# Designing a minibinder against the endoribonuclease YbeY

A loop phenylalanine is the landmark of this site on YbeY. Near it lie a β-sheet face with both hydrophobic and acidic side chains, and a flanking helix. The starting minibinder meets this surface with two helices.

Target sequence: MGAAVAVDLEIIDETGLAERHLGLIRAMVRRTLETQNLDGQYQLSVTVVDDARSRELNATHRGIDSATDVLSFPLVTDDGASFVLPPGEATHLGDIVISFHRAIEQARDYGHTPEREIGYLAVHGTLHLLGYDHEDDEDRMLMRIREEEVLADLPR

Starting binder: SEEEARQAEIAKLKEKIAAAKRHIARKKKIIAGLEALVKNTTSSKDLKFYKTLIAVYLILLEIMLNHLPNLKEELRDTKQGKGPGAAARRNQ

Predicted starting complex, target first:
């Protein structure tokens, strides 16, 4: 029996290169959800992809023809209710897509381990599913505070 | 033992296949729900948003549909002693 929140998390690695990181992704997503005082049954998914797939999704969603490190596709309203699935099922929060190669490159650029960067992207993507954004400085600071809270125990 | 390791890998692959099937079914339900929203919505902003999500979720569904046969092939190979574990051990 876990915490008050029950999470059915599916992680798919399309690249075949991220197997050793899947446990960390699972832990970071669960940790993020636990900080949010959710009560109920939830589902979400993380898909790890290459740059070509990331570019395709980014072009489809944002109209930007380039790969990006993480994309989030929330399926809940601001109050946490699903707008696509009926009540009485677990609430599907949405999907997170992480580009493996972008994460590795960013880890090198920041002087982080790949684990630290992938963990960060999992947290960042989960917060986006929950309605956090970073469109202005105030929102960016709030999101950063939550990220630091979740990542505090993760080695650099 | 080799047989215990092979049986553990079979069990792991069966769990992955079951999860993939559940996830595929869920994405199909999501797409159907979005299609219903498109059908019943008059807001041009909401319509564009739902259609964009449908396009995204069709891509995510495609990824899963491509993933499932690879898992099934790996399961068959592992049952026959041809799986990646056997090949990796043979190469090591």
């Amino acid at each position: 029996m876990g915490a008050a929140v029950a999470v059915d998390l599916e992680i798919i690695d399309e690249t075949g290169l991220a197997e050793r990181h899947l446990g960390l992704i699972r832990a970071m997503v669960r940790r993020t959800l636990e900080t949010q005082n959710l009560d109920g049954q939830y589902q979400l998914s993380v898909t790890v992809v290459d740059d070509a797939r990331s570019r395709e999704l980014n072009a489809t969603h944002r109209g930007i023809d380039s790969a990006t490190d993480v994309l989030s596709f929330p399926l809940v309203t601001d109050d946490g209710a699903s707008f696509v699935l009926p009540p009485g099922e677990a609430t599907h929060l949405g999907d997170i897509v992480i580009s493996f190669h972008r994460a590795i490159e960013q880890a090198r650029d920041y002087g982080h381990t790949p684990e630290r960067e992938i963990g960060y992207l999992a947290v960042h993507g989960t917060l986006h599913l929950l309605g956090y954004d970073h469109e202005d400085d105030e929102d960016r600071m709030l999101m950063r505070i939550r990220e630091e809270e979740v990542l505090a125990d993760l080695p650099r | 033992s080799e047989e215990e390791a092979r049986q553990a890998e079979i069990a792991k692959l069966k769990e992955k296949i079951a999860a993939a099937k559940r996830h595929i079914a869920r994405k199909k339900k999501i797409i159907a729900g979005l299609e219903a929203l498109v059908k019943n919505t008059t807001s041009s902003k909401d319509l564009k948003f739902y259609k964009t999500l449908i396009a995204v979720y069709l891509i995510l569904l495609e990824i899963m549909l491509n993933h499932l046969p690879n898992l099934k092939e790996e399961l068959r190979d592992t049952k026959q002693g041809k799986g990646p574990g056997a090949a990796a051990r043979r190469n090591q």

All structures, and all verdicts on whether a change helps, hurts or preserves binding, are computed rather than measured. Each design is compared with the reference, the best design so far. Changes are always in the binder, and the residues they contact are the target's.

## Helix 1 and the sheet

The first change is A19G, at an alanine that only grazes target Glu10. The design ranks higher and becomes the reference. Glycine grazes Glu10 too, and binder Glu62 loses its salt bridge to Arg53, so the contacts do not explain the gain.

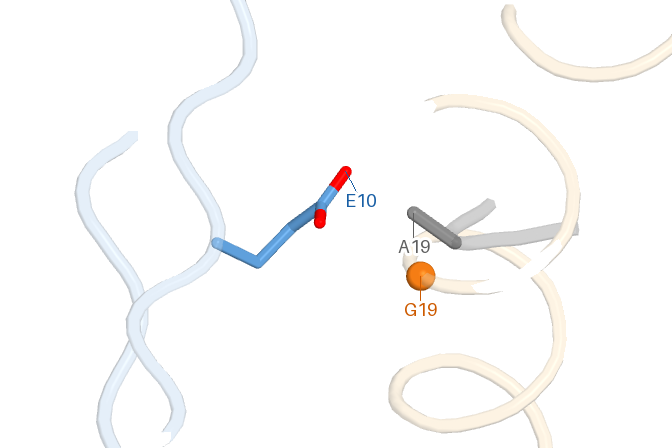
A19G beside target Glu10, with the old side chain gray, the new one orange and target residues blue. Each close-up shows one of several predicted models, with close polar atoms joined by dashes; the text goes by what most predictions agree on, which may be fewer bonds.

A20K and I30Y come together. Ala20 hardly reaches Glu10, while Ile30 nestles against Leu75, Val84, Leu85 and His92. This pair ranks lower. Lys20 forms a salt bridge with Glu10, and Tyr30 hydrogen-bonds to Gln43 and His92 but leaves Leu85. Binder His23 also loses its hydrogen bond to Ser45. Tyrosine may be too bulky for this largely hydrophobic spot, though neither change is tested alone.

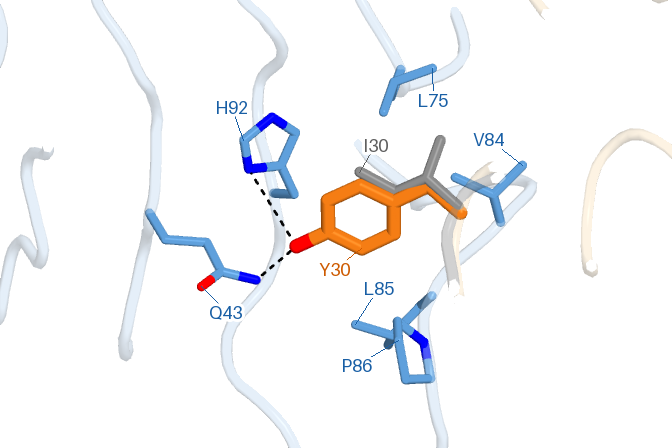
I30Y among target Gln43, Leu75, Val84, Leu85 and His92.

## The middle of helix 2

L53Y replaces a leucine resting on target Phe83. The ranking holds steady. Tyrosine keeps Phe83, reaches Phe73 and Leu75, and hydrogen-bonds to the Pro74 backbone. The cost of burying its hydroxyl may offset these additions.

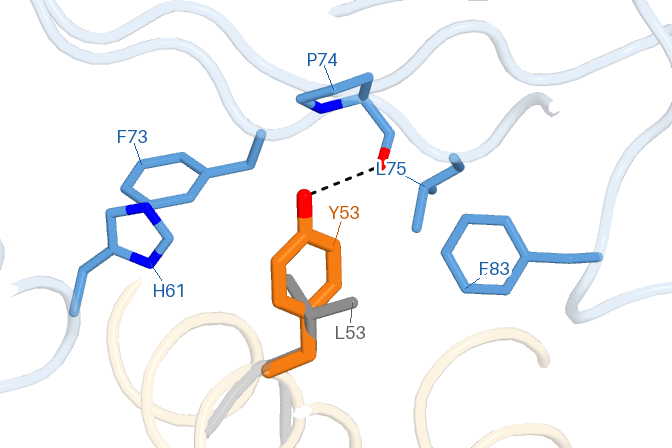
L53Y with target Phe73, Pro74, Leu75 and Phe83.

Next are V56I and L60Q. Val56 sits against Thr60, His61 and Phe73 of the target, and Leu60 against Leu57 and Asp95. The design ranks far lower, and the pose shifts. Ile56 now meets Leu57, Phe73 and Val97, while Gln60 touches Ile12 and hydrogen-bonds to Ser45 and Thr47. Extra bulk at 56, polarity at 60, or both probably unseat the helix.

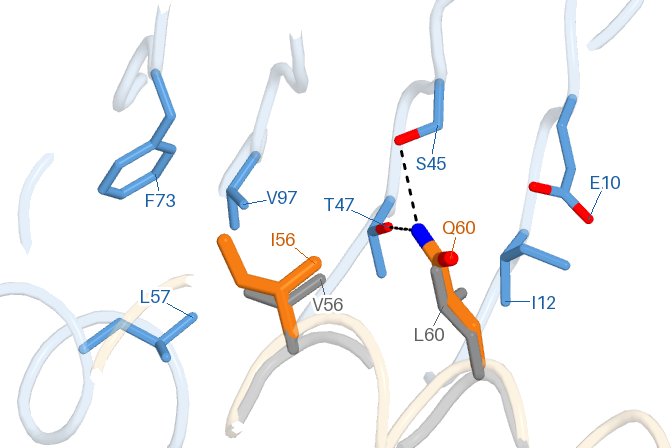
V56I and L60Q, with the old binder laid onto the new pose, near target Ile12, Ser45, Thr47, Leu57, Phe73 and Val97.

## The sheet's outer edge

K12R alters a lysine that forms a salt bridge with target Glu19. It ranks about the same. Arginine finds no lasting partner, but binder Lys16 engages Glu10 and the Ile11 backbone, which may compensate.

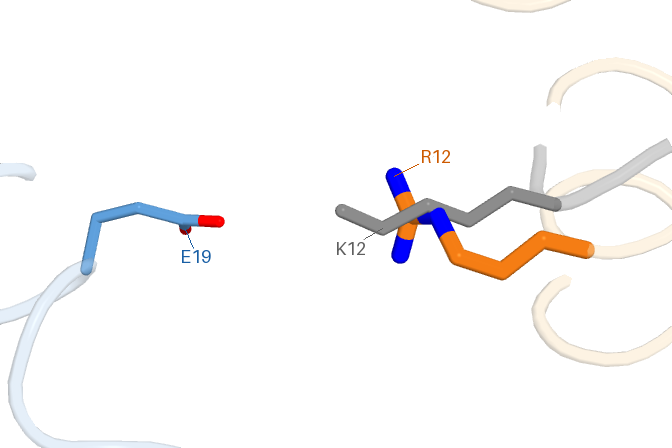
K12R and target Glu19.

K16T is paired with H67S. Lys16 brushes Glu10 and Glu19, and His67 leans on Ile12. Again the ranking is essentially unchanged. Thr16 only skims Glu10 and Ser67 only skims Ile12, suggesting that the original contacts contribute little.

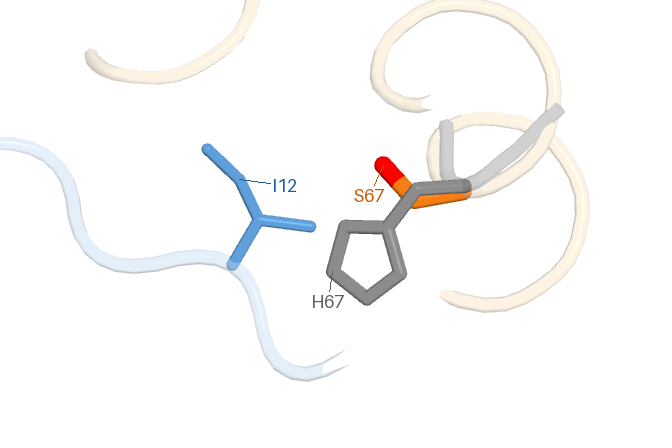
H67S beside target Ile12.

## The target's helix and phenylalanine loop

I59F puts a ring in place of an isoleucine lying against target Glu56 and Leu57. The design ties with the reference. Phenylalanine keeps both partners and adds Arg53, while binder Ile63 loses Arg53, so this may be an even exchange.

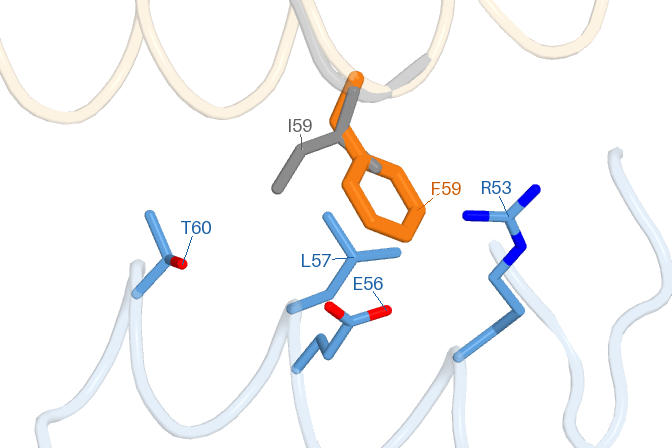
I59F along target Arg53, Glu56, Leu57 and Thr60.

L37K introduces a charge where leucine covers Phe83 and Val84. No clear difference in rank follows. Lysine gives up that packing and hydrogen-bonds to the Phe83 backbone, and binder Glu62 regains Arg53. Position 37 is probably exposed enough to accept either chemistry.

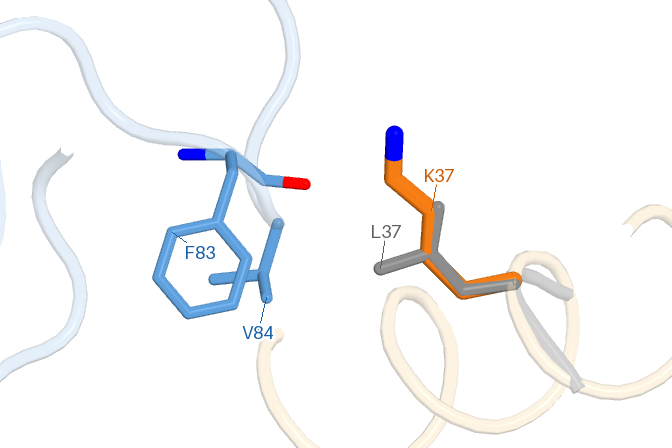
L37K next to target Phe83 and Val84.

I59M returns to the isoleucine on Glu56 and Leu57. It ranks level with the reference. Methionine touches the same residues, so exact shape seems to matter little here.

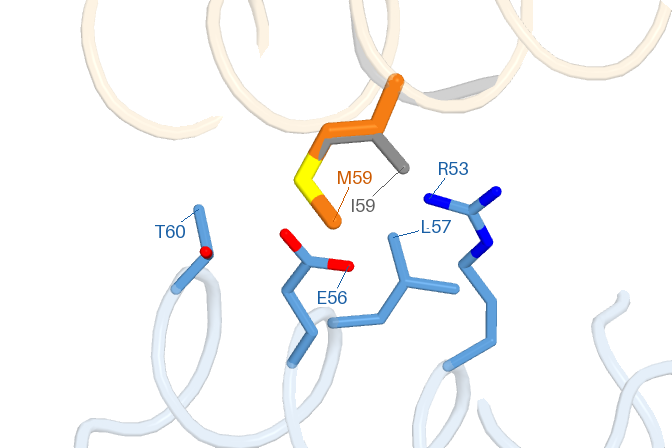
I59M with target Arg53, Glu56, Leu57 and Thr60.

A55H enlarges an alanine that scarcely reaches target Thr60. The rank stays put. Histidine makes fuller contact with Thr60, apparently too peripheral an addition to matter.

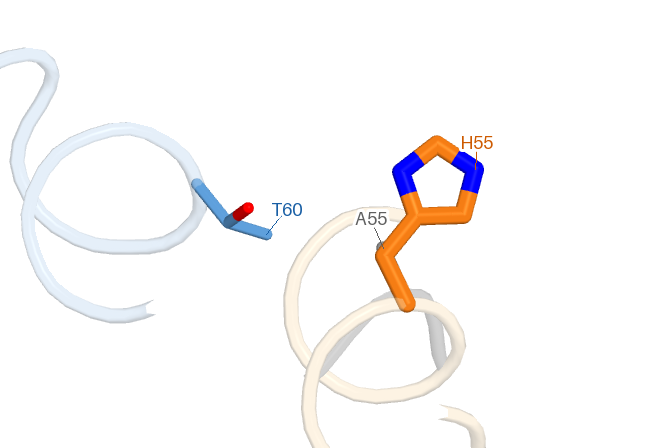
A55H facing target Thr60.

With I63W, the residue replaced touches Glu14, Thr47 and Arg53. This too ranks about the same. Tryptophan keeps Glu14 and trades the others for Ile12, while target Asp8 swaps binder Arg22 and His23 for Arg26. Gains and losses plausibly cancel.

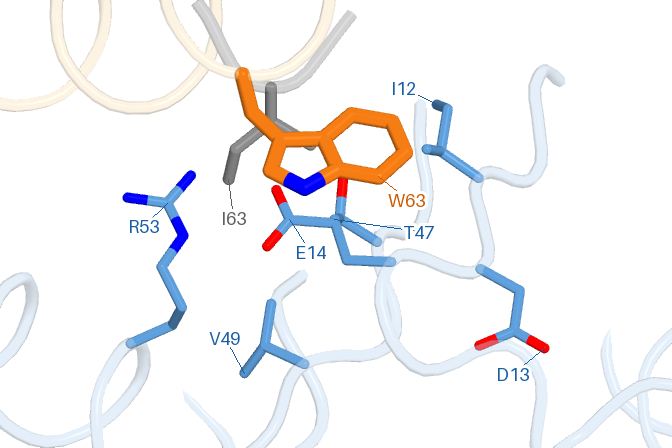
I63W near target Ile12, Glu14, Thr47 and Arg53.

V56Y changes only the valine that meets target Thr60, His61 and Phe73. The design ranks lower. Tyrosine contacts Leu57, Phe73 and Val97, as isoleucine did earlier. Both larger residues abandon Thr60 and His61, which suggests that valine's size suits this niche.

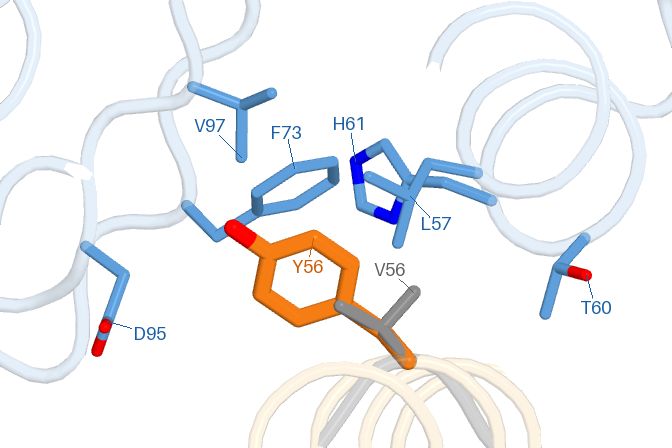
V56Y among target Leu57, Thr60, His61, Phe73 and Val97.

## Across both binder helices

R26W and L34Y add aromatics to helix 1. Arg26 hydrogen-bonds to Gln43 and the Ala90 backbone and touches Leu85 and His92; Leu34 touches Val84. Together they leave the ranking much as it was. Trp26 lies against Asp8, Gln43 and His92, and Tyr34 against Leu75 and Val84. The new packing may make up for the lost hydrogen bonds.

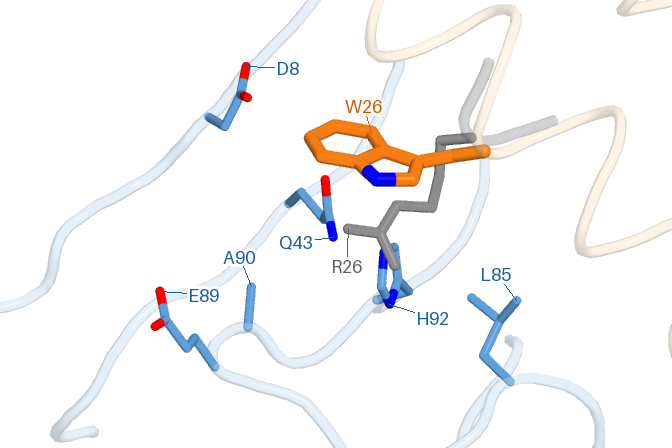
R26W with target Asp8, Gln43, Leu85 and His92.

I59H and L60V alter neighbors in helix 2, where Ile59 meets Glu56 and Leu57, and Leu60 meets Leu57 and Asp95. The result ranks lower. His59 keeps its partners, but Val60 loses Leu57 and hardly reaches Asp95. Since position 59 tolerates other shapes, the shorter residue at 60 is the likelier cause, although histidine's polarity could contribute.

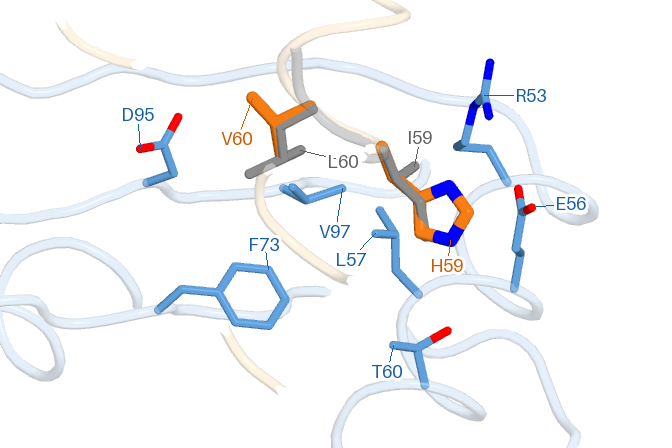
I59H and L60V near target Glu56, Leu57 and Asp95.

H23Q arrives with F49K. His23 hydrogen-bonds to Asp8, Gln43 and Ser45 and touches Glu10, while Phe49 rests on Phe83. This design ranks higher and is the new reference, with A19G retained. Gln23 keeps the Ser45 bond and lies against Glu10 and Ile12, and Lys49 still contacts Phe83. Binder Arg22 moves from Asp8 to Glu10, Arg26 pairs with Asp8, and Lys16 pairs with Glu19. Better charge pairing on this acidic face may explain the gain, but neither change can be credited alone.

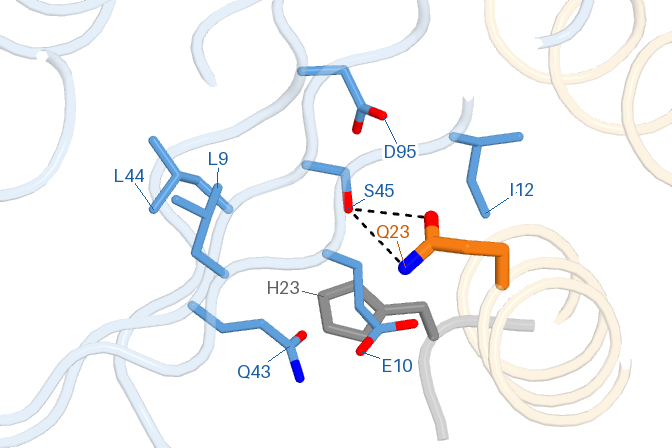
H23Q on the sheet, near target Glu10, Ile12, Gln43 and Ser45.

## The charged rim

E2M and N66D replace a glutamate with no steady target contact and an asparagine that grazes Arg53. The ranking does not appreciably move. Met2 also stays clear of the target, while Asp66 forms a salt bridge with Arg53, perhaps too solvent-exposed to add much.

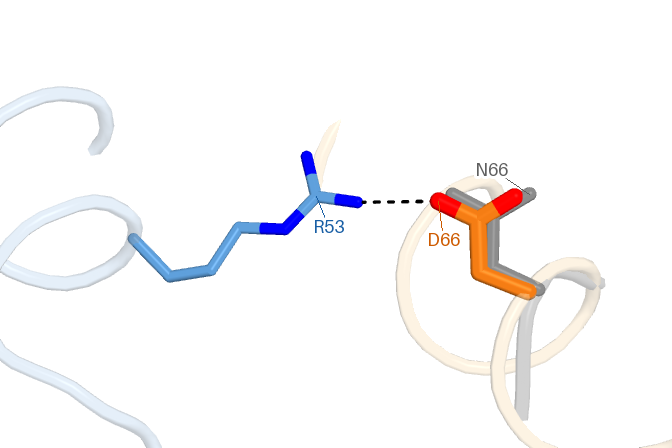
N66D beside target Arg53.

K29R swaps a lysine that lies on Leu85 and forms a salt bridge with Glu89. It ranks on a par with the reference. Arginine loses the bridge and only brushes Leu85, while binder Arg26 gains contact with His92. The bridge appears dispensable.

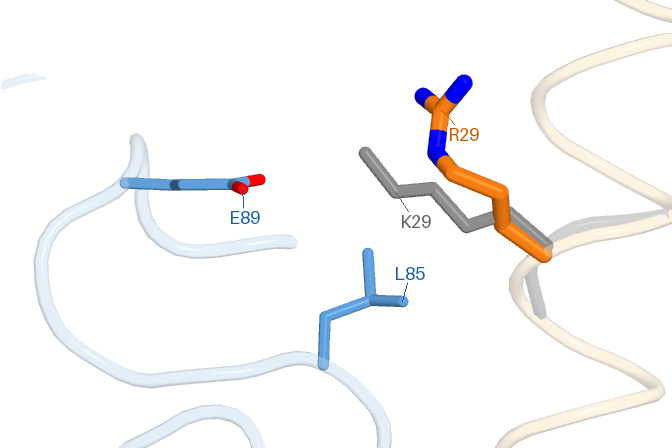
K29R with target Leu85 and Glu89.

## What the site asks of a binder

The best design carries A19G, H23Q and F49K. It ranks higher than the start, and its predicted interface is confident.

Final binder: SEEEARQAEIAKLKEKIAGAKRQIARKKKIIAGLEALVKNTTSSKDLKKYKTLIAVYLILLEIMLNHLPNLKEELRDTKQGKGPGAAARRNQ

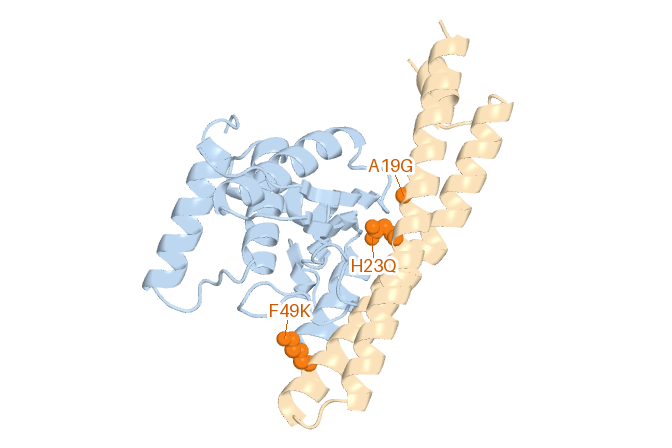
The final complex, with the target pale blue, the binder pale orange and the side chains that differ from the start as orange spheres.

The predictions favor a closely fitted hydrophobic center: a compact valine at binder position 56 against target His61 and Phe73, and a leucine at 60 reaching Leu57. Binder Tyr57, never varied, lies against Phe73 and Leu75 and hydrogen-bonds to Asp95. Isoleucine is the safer choice at 30, against Leu75. Binder positions 37, 49, 50 and 53 surround Phe83, where lysine's long chain can serve at 37 or 49.

Along the sheet, the favored design has glycine at 19, glutamine at 23 bonding to Ser45, and basic residues at 16, 22, 26 and 27 facing target Glu19, Glu10, Asp8 and Asp95. Positions 55, 59 and 63 accept larger side chains without predicted benefit.

The predictions argue against enlarging position 56 and, less certainly because these changes came in pairs, against a shorter or polar residue at 60 or tyrosine at 30. An extra hydrogen bond or salt bridge at the rim is not by itself a reason to expect tighter binding.